The target is the energy transducer TonB from Pedobacter.

Target sequence: MKTTLHQRLRQICVATGLLITILSVSMGRAHAQKNAGPLGYDQVDQKPEFPGGMPALYQYLAKGIRYPDAEKKAGTGGKVLLGFVVDESGNIRDVTVIRPATRALDAEAVRVVSASPRWKPGKINGENVPVSFQMPIAFNARK

Starting binder sequence: EELGLKNPEEAFDALDKLMDDEDFQELIEQLKEKPLEELQANPKYKELMDKLPQIMEVFPKSANQ

All structures and effects described here are predictions from a computational model and have not been verified by experiment.

## Trial 1: P53D

P53, in the binder's fourth helix, rested against target M54 and Y58. With P53D introduced, predicted affinity rose sharply, and the variant became the current lead. D53 stayed against Y58 and hydrogen-bonded to it through both side chain and backbone. These bonds probably contributed, and removing a proline may also have relaxed the helix.

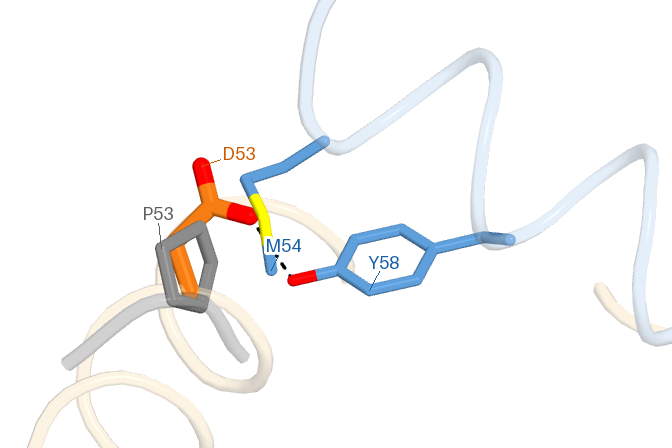
P53D beside target M54 and Y58, with the old side chain gray, the new one orange and target residues blue. Only one of the repeated predictions is pictured each time, with dashes for its possible hydrogen bonds; the description keeps to bonds found in a majority of the models.

## Trial 2: K61R

Binder K61, further along helix 4, touched target Y41 and D42. K61R brought no appreciable change in predicted binding and was not kept. Arginine preserved both contacts and added a salt bridge to D42, which may have been worth little in competition with water.

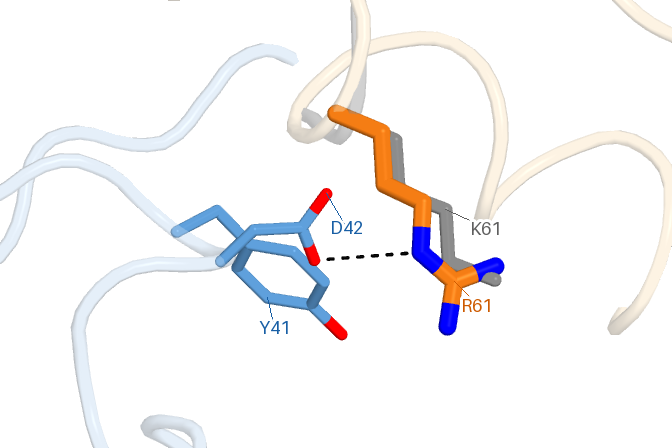
K61R with target Y41 and D42.

## Trial 3: N64Q

N64, in the binder's tail, lay against target G40. Modelled binding by the N64Q variant resembled that of the current lead, so asparagine stayed. The longer glutamine also reached target Y41 and hydrogen-bonded to the backbone of D42, but the cost of ordering a flexible tail may have cancelled any gain.

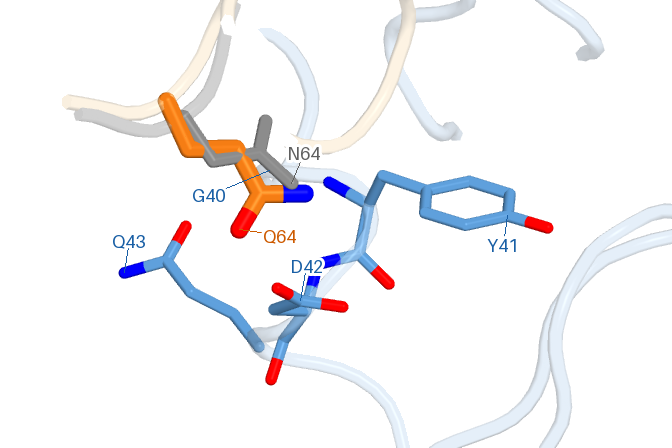
N64Q with target G40, Y41, D42 and Q43.

## Trial 4: D53Y/F59N

Binder D53 hydrogen-bonded to target Y58, while F59, in the same helix, covered target L81, Q134 and P136. With D53Y/F59N introduced, predicted affinity fell steeply, and the pair was discarded. Y53 lost the side-chain bond to Y58, N59 only grazed target Y41 and D42, and the binder shifted position. Losing either the bond or the hydrophobic ring could have been responsible.

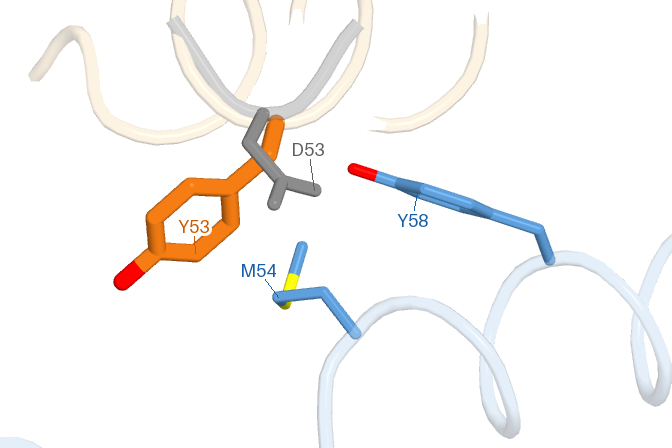
D53Y with target M54 and Y58.

## Trial 5: L36F

L36, in binder helix 3, nestled among target P55, A56 and Q59. L36F gave a worse binder in the model, so leucine remained. Phenylalanine touched only P55, and binder L31 lost contact with target Y58 and A62. The rigid ring probably fitted poorly enough to disturb its neighbours.

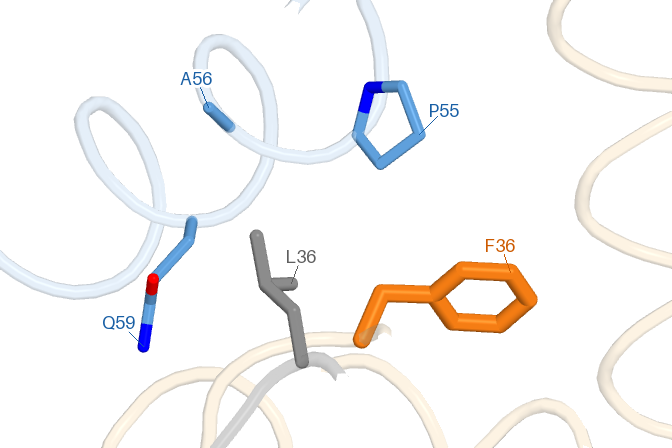
L36F with target P55, A56 and Q59.

## Trial 6: K32R/L52R

Binder K32, in helix 2, touched target A62, and binder L52, in helix 4, leaned on target Y58. Predicted binding by the K32R/L52R variant trailed far behind that of the current lead, and neither mutation was kept. Both arginines retained those partners, and R32 bonded to the A62 backbone, but binder M56 parted from Y58. A charge in the hydrophobic packing around Y58 was a plausible, though not isolated, cause.

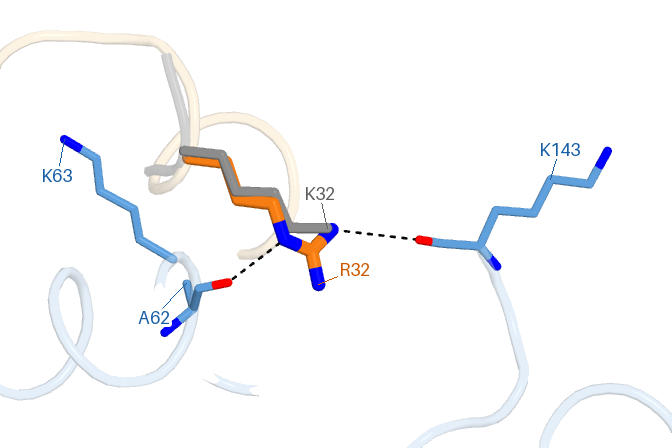
K32R with target A62, K63 and K143.

## Trial 7: M19E

M19, in binder helix 1, touched target A138 and bonded through its backbone to N140. With M19E introduced, computed affinity held steady, and methionine was retained. Glutamate exchanged those contacts for a salt bridge to target K79, while binder E9 lost its bridge to target R99. Gains and losses apparently balanced.

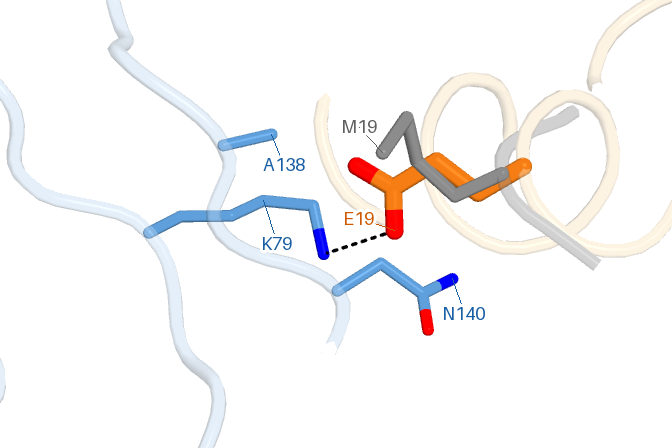
M19E with target K79, A138 and N140.

## Trial 8: E2K/P60A

E2, in the binder's opening loop, had no stable partner, while P60, in helix 4, sat against target Y41 and F133. E2K/P60A produced a better predicted binder, which became the current lead. K2 made no lasting contact either. A60 kept proline's partners and formed a backbone-to-backbone hydrogen bond with target Q134, while binder S62 bonded to Q134 and binder E57 to Y41. Alanine has the backbone NH that proline lacks, making P60A an appealing explanation, although neither mutation was tested alone.

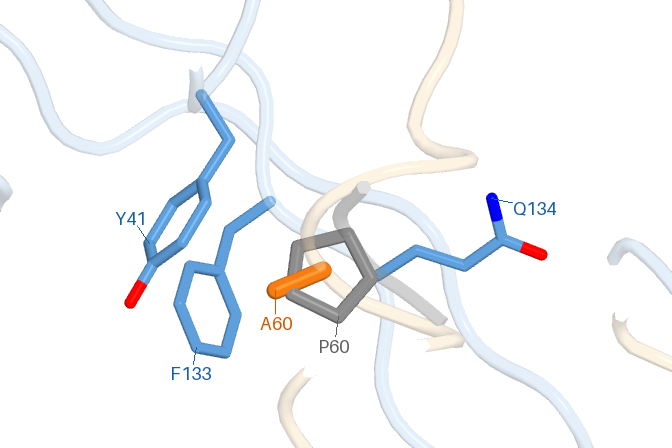
P60A with target Y41, F133 and Q134.

## Trial 9: L15D/K34I

Binder L15, in helix 1, contacted target K79 and P136, and the backbone of binder loop residue K34 bonded to target Q59. Expected binding by the L15D/K34I variant fell far short of the current lead's, and both mutations were dropped. I34 preserved the backbone bond, whereas D15 touched K79 but lost P136. Replacing a hydrophobic contact with a short, charged group may have hurt, as may isoleucine's branching in the loop.

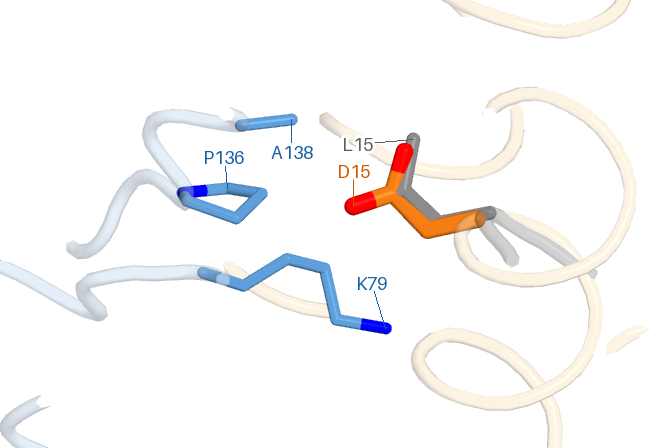
L15D with target K79, P136 and A138.

## Trial 10: E29M

E29, in binder helix 2, had no persistent target contact in the current lead. With E29M introduced, predicted affinity stayed level, and the mutation was left behind. Methionine merely brushed target K143, probably burying too little surface to matter.

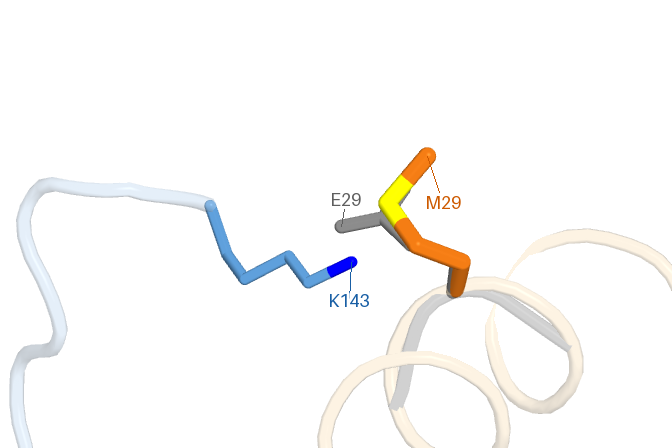
E29M with target K143.

## Trial 11: K34M

Binder K34 held target Q59 through a backbone hydrogen bond. K34M made no real difference to modelled binding and was not adopted. The bond survived, as it had with isoleucine. Lysine itself thus seemed dispensable, which pointed toward L15D in trial 9 without clearing K34I.

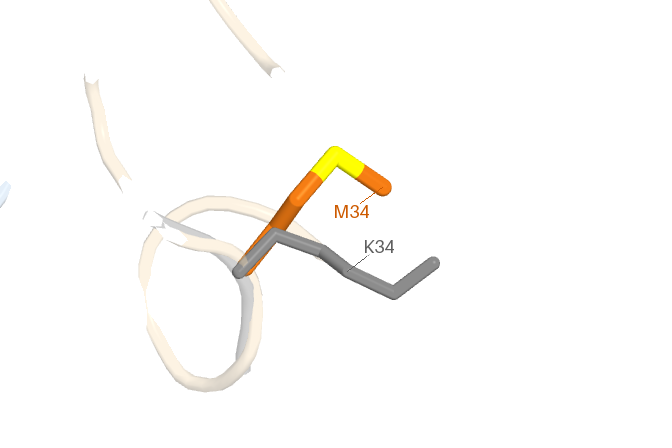
K34M, with no target residue near enough to be drawn.

## Trial 12: A63Y

A63, in the binder's tail, lay along target strand residues S132, F133 and Q134. Predicted binding by the A63Y variant was similar to that of the current lead, which stayed in place. Tyrosine kept these partners and extended to target G83 and I98. The contacts did not explain why broader coverage brought no benefit.

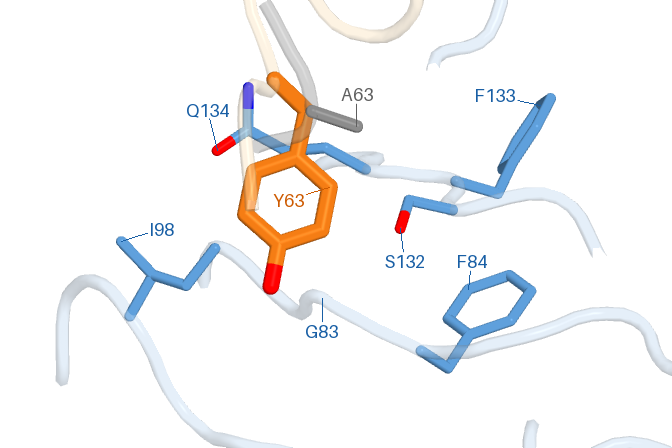
A63Y with target G83, I98, S132, F133 and Q134.

## Trial 13: L31V/N64F

Binder L31, in helix 2, fitted against target Y58, Q59 and A62, while binder N64 now skimmed target S132 and Q134. With L31V/N64F introduced, computed affinity dropped sharply, and the pair was rejected. V31 held only Q59, still with a backbone bond, and F64 met target G83, I98 and Q134. Valine's shorter reach may have cost more than the tail gained, though the effects were not separated.

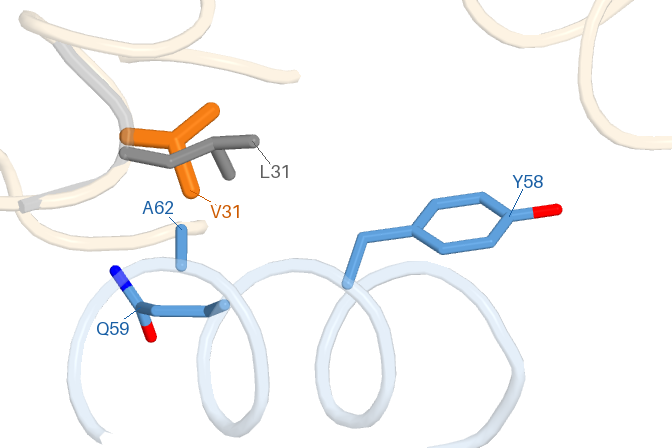
L31V with target Y58, Q59 and A62.

## Trial 14: L36W/D53I

Binder L36 touched target P55, A56 and Q59, and binder D53 touched target M54 and bonded to Y58. L36W/D53I yielded a weaker predicted binder and was set aside. I53 met M54 and P55 but lost Y58. Like phenylalanine earlier, W36 kept only P55, and binder L31 again lost target Y58 and A62. Both excess bulk and missing hydrogen bonds could have contributed.

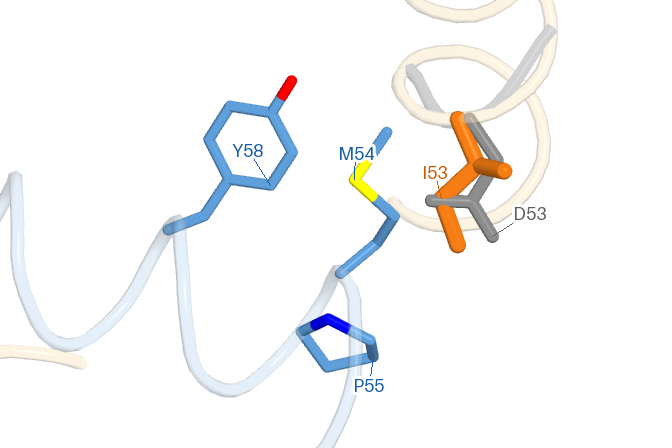
D53I with target M54, P55 and Y58.

## Trial 15: Q40M

Q40, in binder helix 3, rested on target P55. Modelled binding by the Q40M variant roughly matched that of the current lead, so glutamine stayed. Methionine made the same contact, suggesting that polarity mattered little here between side chains of similar length.

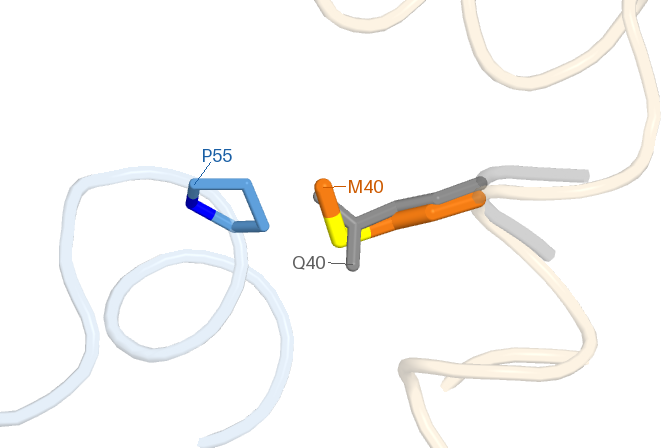
Q40M with target P55.

## Trial 16: Q25W/M56Y

Binder Q25, in helix 2, scarcely reached target N140, while M56, in helix 4, spanned target M54, Y58, M135 and P136. With Q25W/M56Y introduced, predicted affinity was essentially unchanged, and neither was carried forward. W25 covered target A138, F139 and N140, and Y56 added target L57 and a bond to the P136 backbone. Binder M19 and S62 lost their backbone bonds to the target, however, perhaps offsetting these gains.

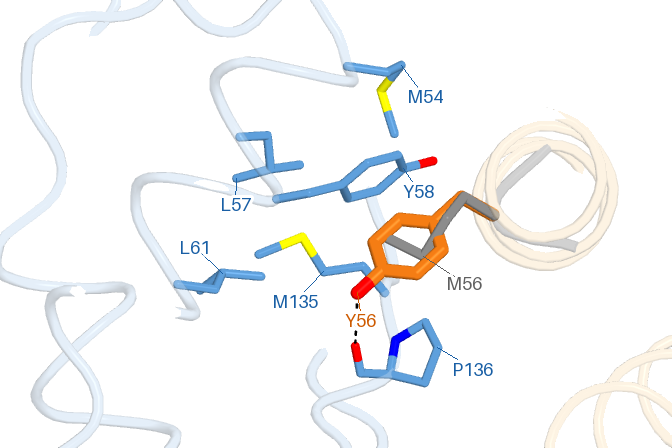
M56Y with target M54, L57, Y58, M135 and P136.

## Trial 17: F12Y/L15D

In binder helix 1, F12 lay against target K79, L81 and R99, and L15 against target K79 and P136. F12Y/L15D made a worse binder in the model and was not kept. Y12 lost L81, and D15 again lost P136, although it formed a salt bridge with K79. The charge pair apparently could not replace hydrophobic packing, but neither mutation's share was isolated.

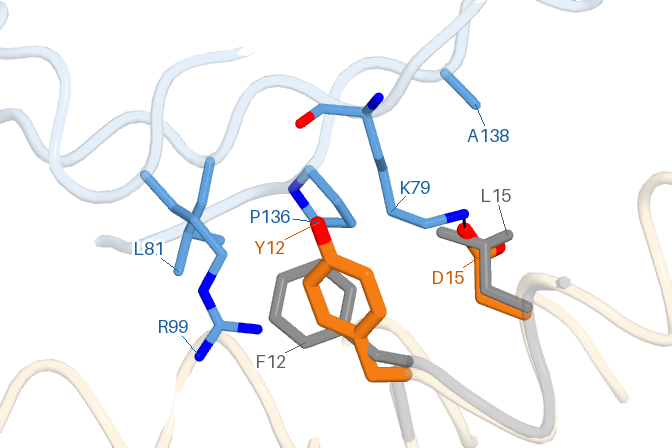
F12Y/L15D with target K79, L81, R99, P136 and A138.

## The resulting design

The best design was E2K/P53D/P60A, predicted to bind far better than the starting binder, with a confidently modelled interface.

Final sequence: EKLGLKNPEEAFDALDKLMDDEDFQELIEQLKEKPLEELQANPKYKELMDKLDQIMEVFAKSANQ

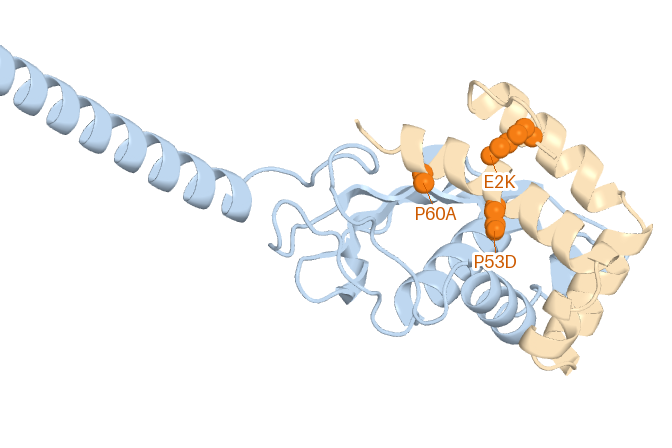
The final complex, with the target pale blue, the binder pale orange and the mutated side chains as orange spheres.

Against the target helix bearing Y58, the predictions favoured aspartate at binder position 53, hydrogen-bonded to that tyrosine, and leucines at 31, 36 and 52. Against the target strands, they favoured hydrophobic binder residues F12, L15 and F59 over target L81 and P136, with binder M56 linking the two surfaces. Alanine at binder position 60, introduced together with K2, suited backbone pairing with target Q134. Of these preferences, only those at 36 and 53 were tested by single mutations. Binder D16 and D20 supplied salt bridges to target K79 and R142 but were never varied.

The predictions argued against aromatic bulk at binder position 36 and, from paired mutations, against charge at 15 or 52, a shorter side chain at 31 and a small polar one at 59. Extra contacts at binder positions 61, 63 and 64 brought no predicted gain. Overall, the model favoured intact hydrophobic packing combined with hydrogen bonds to target Y58 and Q134.